Mutations in a minibinder against a bacterial RelE/StbE family toxin

The target is a bacterial mRNA interferase toxin of the RelE/StbE family, from a type II toxin-antitoxin system, and the sequence used may be one domain of it: MARYTLDIKPSARKELERLSDKLLANLVSRIDGLVVSPRPSACKKLRGYKDLWRIRFGDHRIVYIIDDDHKTVSVTRIAHRRDVYEQ

The starting design is a minibinder of 74 residues: MSAVERRYERLLRIVENYGEPEGVNGIDGLAVKFLRKRIKRAKAEGDVERARELEAMARHFRRKALEDVRRAAQ

Here is the predicted structure of the unmutated complex.
């Protein structure tokens, strides 16, 4: 089965590092799942952007890019709801 | 030792040094790196219960990181 290569961008790494113990573990598990299922049922494609996606967990969102041609998922942000302006 | 096994062994060592390998799922190794910092702090603060919980989490993600390295070596 096809597996995606995962690229965790520096901004997302810093955001992960600041999470509480339980939230870190939960979000890492969600990100881990993207390797085999980059479009899980909870995902949403962000309007106006090609291949930009998010999944929500509590008050946080994992923002990522899917590149199906290279089988790569790039996690760009672990954003809190208050940090992501509705635009 | 075959070239595949040597590559696999190198990847395992990189993961055990806190998940910095390219071409491997680095999120589990990154989690281990963050958790080990928290374990060190919890032990320094005398928070034995938190340290034990964090160690269990770190063992879980370390096992997953090693499974990914093994799979990539196929």
């Amino acid at each position: 089965m096809a597996r995606y290569t995962l690229d965790i961008k520096p901004s997302a790494r810093k955001e992960l590092e600041r999470l509480s113990d339980k939230l870190l573990a939960n979000l890492v598990s969600r990100i881990d799942g993207l390797v085999v299922s980059p479009r899980p049922s909870a995902c949403k494609k962000l309007r106006g952007y090609k291949d930009l996606w998010r999944i929500r967990f509590g008050d946080h969102r994992i923002v990522y890019i899917i590149d199906d041609d290279h089988k790569t998922v790039s996690v760009t942000r672990i954003a809190h709801r208050r940090d992501v302006y509705e635009q | 030792m075959s070239a595949v096994e040597r590559r696999y062994e190198r990847l395992l060592r990189i993961v055990e040094n806190y998940g910095e390998p390219e071409g491997v799922n680095g999120i589990d190794g990154l989690a281990v790196k963050f958790l080990r910092k928290r374990i060190k702090r919890a032990k320094a603060e005398g928070d034995v219960e938190r340290a034990r919980e964090l160690e269990a989490m770190a063992r879980h993600f370390r096992r997953k990181a090693l499974e990914d390295v093994r799979r990539a070596a196929q």

The site combines a nonpolar patch, formed by target Leu6 and Ile8 on a strand and Leu16, Leu24, Ala25, Val28 and Ile31 in helices, with the charged target residues Arg3, Arg13, Glu17, Asp21 and Asp32. The binder meets it mainly through helices 2 and 3. All complexes described here are computer models, and the outcomes drawn from them are predictions rather than measurements. Each trial mutates the best design so far and is ranked against it. Mutations are always in the binder.

Trial 1 makes Ala31Ile and Leu35Val, and the variant ranks far lower. In the starting design these helix 2 residues rest against target Val28 and Leu24, respectively, but the variant cannot be placed reliably on the target. Both new side chains branch close to the backbone, which helices tend to disfavor, and isoleucine may be too large for the space alanine occupies. Their effects are not separated here.

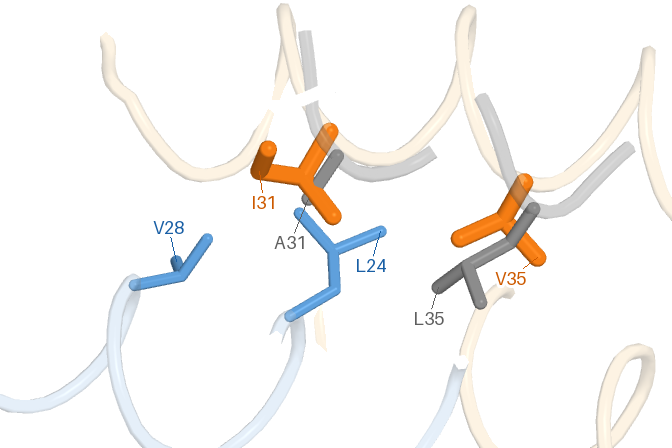
Ala31Ile and Leu35Val are shown with target Leu24 and Val28, with old side chains in gray, new ones in orange and target residues in blue. The close-ups each come from a single predicted structure, whose polar contacts are dashed; a bond that most other predictions lack is treated as absent in the text.

Trial 2, with Phe61Tyr and Arg71Val in helix 3, also ranks far lower. Binder Phe61 lies against target Ala25 and Val28, whereas tyrosine keeps only Val28. Val71 gives up the contact with target Arg3, along with the close approach of like charges. A hydroxyl may be poorly accommodated on this nonpolar surface, although either mutation could contribute.

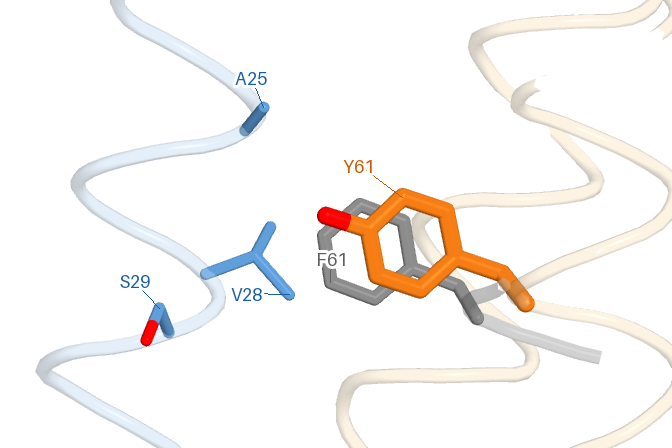
Phe61Tyr is shown with target Ala25, Val28 and Ser29.

In trial 3, Asp28Asn and Ala73Met give a design that ranks higher. Binder Asp28, in helix 2, holds a negative charge close to target Asp32. Asparagine is similar in size but neutral, and it forms a hydrogen bond to that carboxylate. Position 73 in helix 3 has no lasting target contact before or after, and binder Asp68 loses its salt bridge with target Arg3. Exchanging repulsion for a hydrogen bond is the likeliest explanation, though it is not tested alone. Both mutations are carried forward.

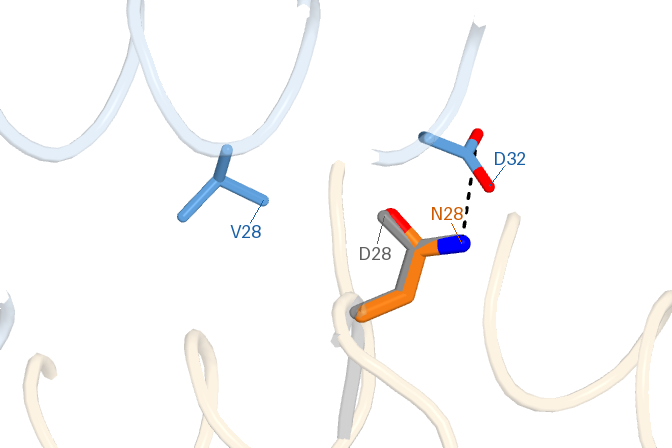
Asp28Asn is shown with target Val28 and Asp32.

Trial 4 introduces Asn28Arg and Ala31Leu and ranks far lower. Arg28 forms a salt bridge with target Asp32, and Leu31 still touches target Val28, so the local contacts look reasonable. On helix 3, however, binder Phe61 loses target Ala25, binder Arg71 stops packing against target Arg3, and binder Asp68 is no longer near target Asp32. The larger side chains may wedge that helix away from the target.

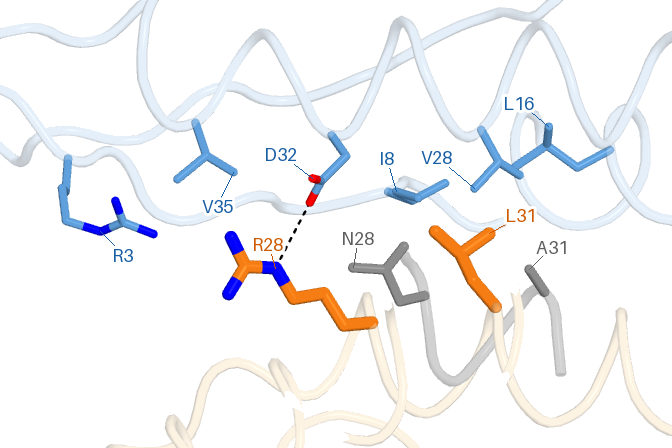
Asn28Arg and Ala31Leu are shown with target Arg3, Ile8, Leu16, Val28, Asp32 and Val35.

With Lys37Arg and Glu53Arg, trial 5 ranks about the same, and neither mutation is kept. Either positive side chain at position 37 in helix 2 pairs with target Glu17, while position 53 in helix 3 makes no persistent contact. Binder Arg38 gains packing against target Leu24 without evident benefit.

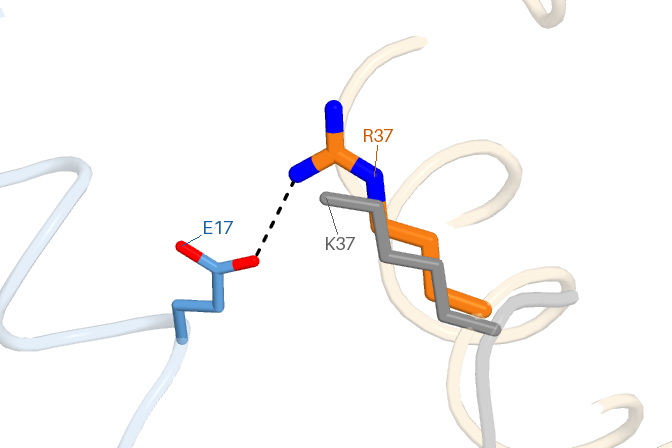
Lys37Arg is shown with target Glu17.

Trial 6 combines Leu35Val with Met57Gln, and the result ranks lower. The shorter Val35 only grazes target Leu24. In helix 3, Met57 lies along target Asp21 and Lys22, whereas the more polar glutamine just brushes target Ala25. Binder Leu30, Phe34 and Arg38 gain contacts with target Ile8, Arg13 and Leu24, respectively, but these apparently do not make up for looser packing at the mutated positions.

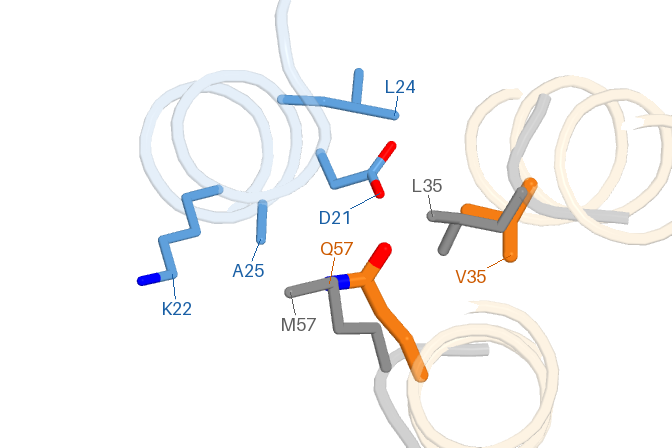
Met57Gln and Leu35Val are shown with target Asp21, Lys22, Leu24 and Ala25.

Lys37Arg and Arg71Met, in trial 7, leave the ranking essentially unchanged and are not retained. Arg37 again preserves the salt bridge to target Glu17. Met71 loses both the packing and the charge repulsion with target Arg3. That contact therefore seems dispensable, which points toward Phe61Tyr as the more costly mutation in trial 2.

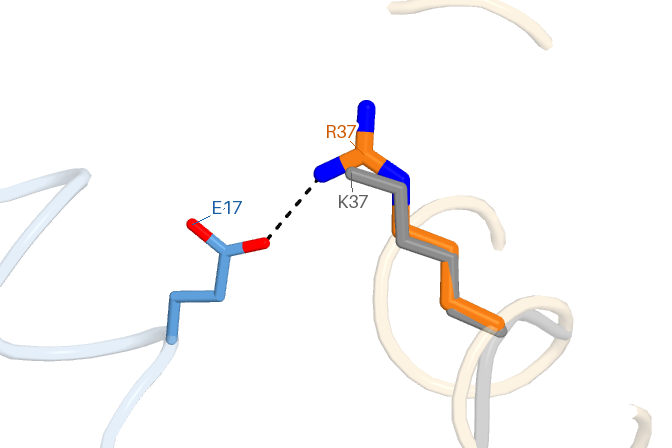
Lys37Arg is shown beside target Glu17.

Trial 8 makes Ile27Tyr and Arg38Tyr, both in helix 2, and ranks far lower. Binder Ile27 normally nestles among target Leu6, Ile8, Val28, Ile31 and Asp32. Binder Arg38 donates hydrogen bonds to the backbone of target Glu17 and Leu19 and pairs with target Asp21. The variant has no dependable modeled position, so its contacts cannot be read. A hydroxyl-bearing ring in the nonpolar patch and the loss of the positive charge are both plausible causes.

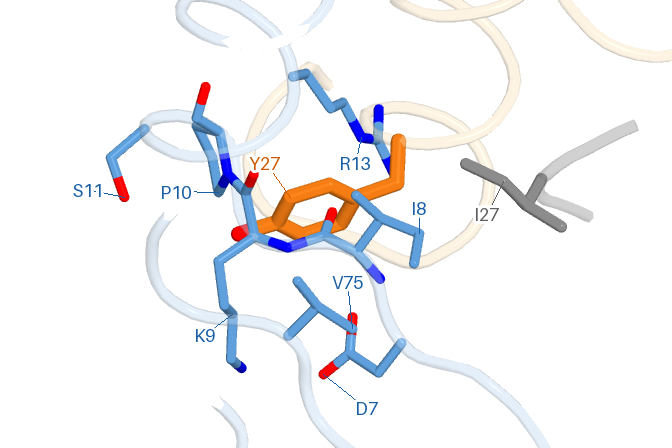
Ile27Tyr is shown with the variant superimposed on the earlier design's pose, alongside target Asp7, Ile8, Lys9, Pro10, Ser11, Arg13 and Val75.

In trial 9, the loop mutations Tyr18Trp and Asn25Gln rank about level with the best design so far, which stays in place. Tyr18 lightly touches target Arg13, and Asn25 skims target Leu6 and Arg13. Neither larger replacement holds a contact, suggesting that these glancing interactions contribute little.

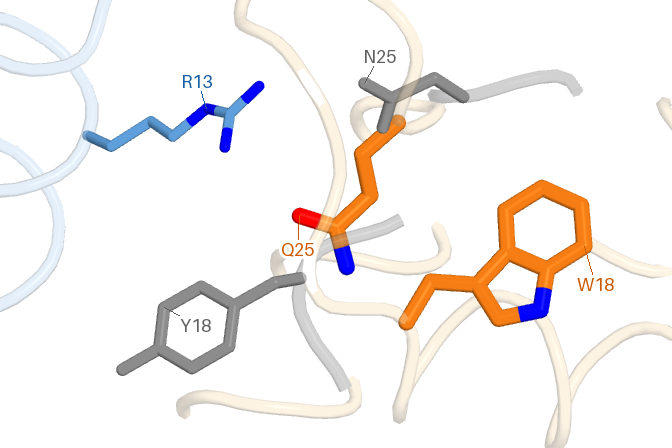
Asn25Gln and Tyr18Trp are shown with target Arg13.

Trial 10 pairs Asn25Ser with Arg41Glu and again ranks about the same, so neither is adopted. Serine drops the faint loop contacts with target Leu6 and Arg13. Position 41 in helix 2 does not engage the target with either charge, which probably explains why the reversal is tolerated.

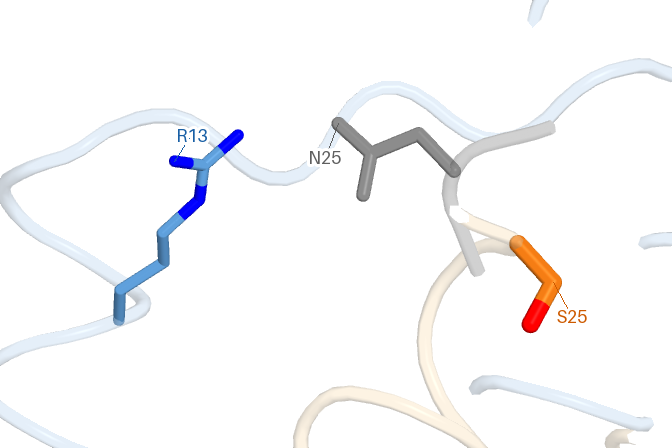
Asn25Ser is shown with target Arg13.

Phe34Asp and Phe61Gln make up trial 11, which ranks far lower. Binder Phe34 in helix 2 covers target Leu16, Glu17 and Leu24, and binder Phe61 covers target Ala25 and Val28. Without the rings, the model finds no convincing arrangement of the complex. Smaller polar residues would cover these surfaces poorly, and Asp34 would also bring a negative charge near target Glu17. The share due to each mutation is unknown.

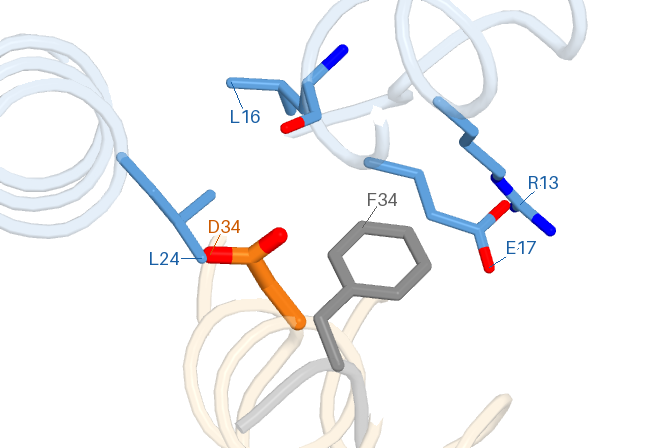
Phe34Asp is shown with the variant superimposed on the earlier design's pose, alongside target Arg13, Leu16, Glu17 and Leu24.

Trial 12 introduces Ile27Trp and Leu54Arg, and the variant ranks lower. Tryptophan keeps the nonpolar partners of Ile27, loses target Asp32 and reaches target Leu16, Val75 and Ile78, while binder Leu30 gains target Ile8. In helix 3, Arg54 keeps the packing of leucine against target Asp21 and adds a salt bridge, but binder Arg50 loses its own bridge to that residue. The contacts do not readily explain the decline, and touching more of the target is evidently no guarantee of a higher rank.

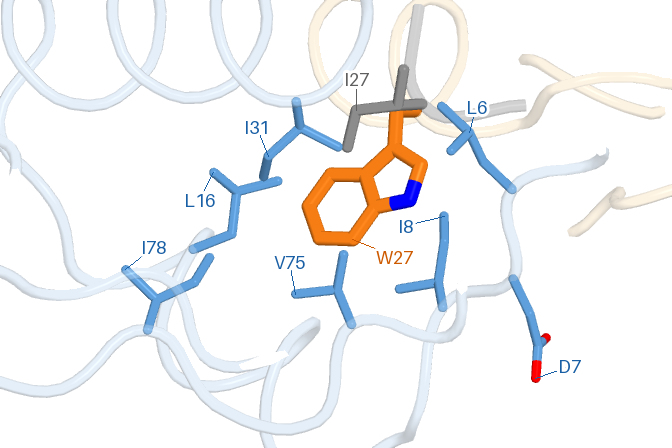
Ile27Trp is shown with target Leu6, Asp7, Ile8, Leu16, Ile31, Val75 and Ile78.

In trial 13, Tyr18Gly and Gly29Phe give a design that ranks higher. Neither new residue contacts the target consistently, and the light touch of Tyr18 on target Arg13 disappears. The gain in contacts comes at binder Asn25, which now rests against target Thr5 and hydrogen bonds to the backbone of target Tyr4 and Leu6. Glycine may let the loop settle against the target strand, and replacing a glycine in helix 2 may steady that helix. Neither possibility is isolated, and both mutations are carried forward.

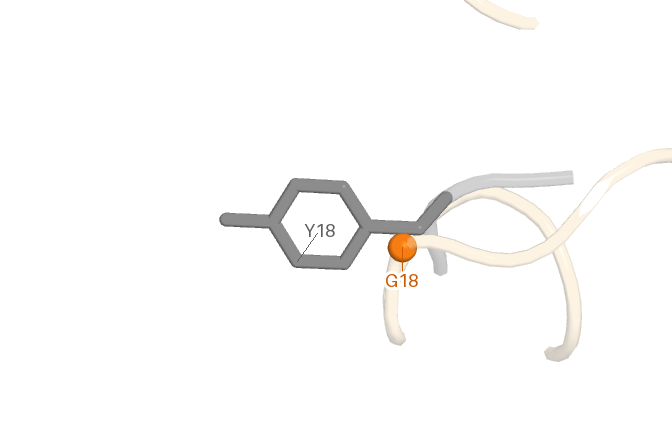
Tyr18Gly is shown, with no target residue near enough to be drawn.

Trial 14, with Arg38Lys and Glu53Arg, ranks about the same as this new best design and is set aside. Lysine retains the salt bridge to target Asp21, the hydrogen bond to the backbone of target Leu19 and the contact with target Leu24. It also packs against Asp21, but loses the backbone bond to target Glu17. Position 53 remains uninvolved. A long, positive side chain appears sufficient at position 38.

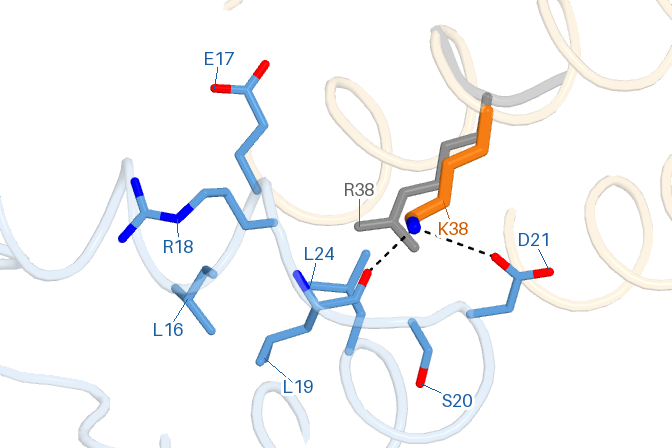
Arg38Lys is shown with target Leu16, Glu17, Arg18, Leu19, Ser20, Asp21 and Leu24.

Trial 15 makes Arg41Glu and Leu66Met, with no appreciable change in rank, and neither is kept. These positions, in helices 2 and 3 respectively, have no sustained contact with the target in either design, consistent with the neutral outcome.

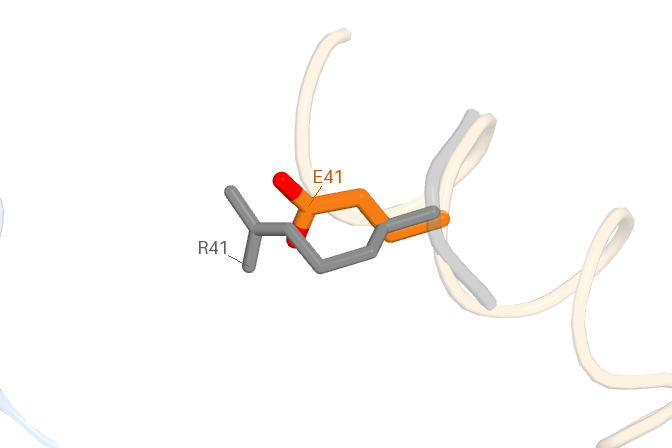
Arg41Glu is shown, with no target residue near enough to be drawn.

With Ile27Val and Ala44Lys, trial 16 ranks about level and does not replace the best design so far. Valine loses target Ile8 but still meets target Leu6, Val28, Ile31 and Asp32, while position 44 in helix 2 stays out of the interface. A slightly smaller branched aliphatic residue thus seems to fill this part of the site adequately.

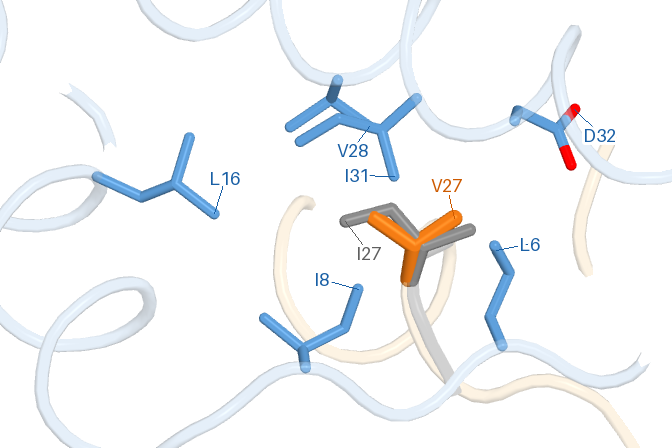
Ile27Val is shown with target Leu6, Ile8, Leu16, Val28, Ile31 and Asp32.

Trial 17 combines Leu54Arg and Arg71Asp, ranks about the same and is not carried forward. Arg54 again takes over the salt bridge to target Asp21 from binder Arg50. Binder Arg38 loses its packing against target Leu24, and binder Met57 loses target Lys22. Asp71 makes only a marginal contact with target Arg3, despite their opposite charges. The tolerance of Leu54Arg here suggests that Ile27Trp is the liability in trial 12, although the parent designs and partner mutations differ.

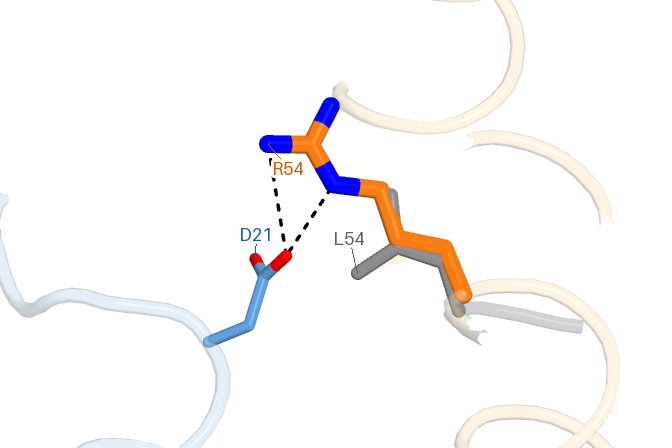
Leu54Arg is shown with target Asp21.

In trial 18, Glu20Arg and Leu54Arg leave the rank much as it is, and neither is retained. Binder Glu20, in the loop, forms a salt bridge with target Arg13. Arg20 pairs with target Asp7 instead, while sitting near the positive charge of target Arg13. Arg54 is accompanied by the same gains and losses as in trial 17. Each mutation trades one salt bridge for another, which may be why no net benefit appears.

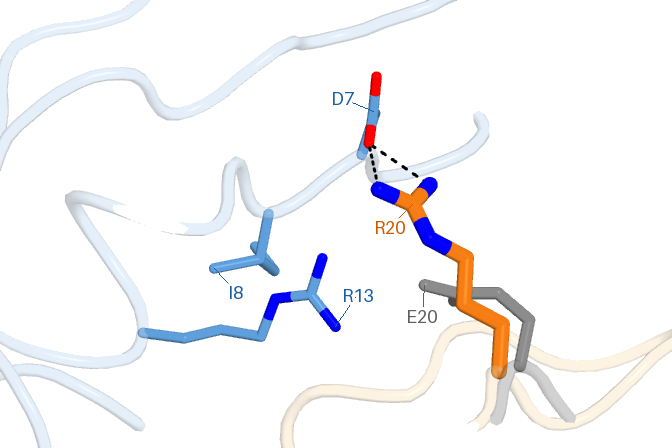
Glu20Arg is shown with target Asp7, Ile8 and Arg13.

The best design overall is that of trial 13, carrying Tyr18Gly, Asp28Asn, Gly29Phe and Ala73Met. It ranks far higher than the starting design, and its interface is predicted with confidence. Its sequence is: MSAVERRYERLLRIVENGGEPEGVNGINFLAVKFLRKRIKRAKAEGDVERARELEAMARHFRRKALEDVRRAMQ

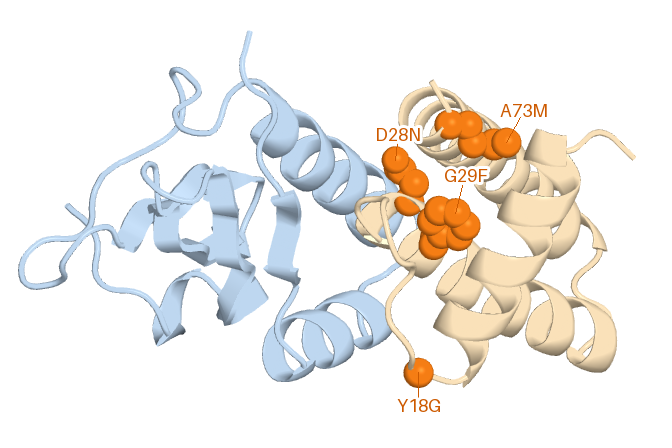
The whole final complex is shown with the target in pale blue, the binder in pale orange and the side chains that differ from the start as orange spheres.

For this target, the predictions favor a closely fitted nonpolar core on binder helices 2 and 3. It has isoleucine or valine at position 27 against target Leu6, Val28 and Ile31, a small alanine at 31 against target Val28, and leucine at 35 reaching target Leu24. Phenylalanines at 34 and 61 cover the target's helical surface, and methionine at 57 lies along target Asp21 and Lys22. Because the mutations come in pairs, these individual preferences remain inferences.

Around that core, the predictions favor lysine or arginine at binder positions 37 and 38, facing target Glu17 and Asp21, a neutral asparagine at 28 beside target Asp32, and a loop that lets binder Asn25 bond to the backbone of target Tyr4 and Leu6. Binder Arg50 and Lys64 add salt bridges to target Asp21 and Asp32, though neither is mutated here. The substitutions tried at binder positions 20, 41, 44, 53, 54 and 66 can be accommodated but offer no clear gain. The models argue against bulky residues at 27 or 31, a shorter one at 35, more polar replacements at 34, 57 or 61, an acid at 28, and loss of the positive charge at 38.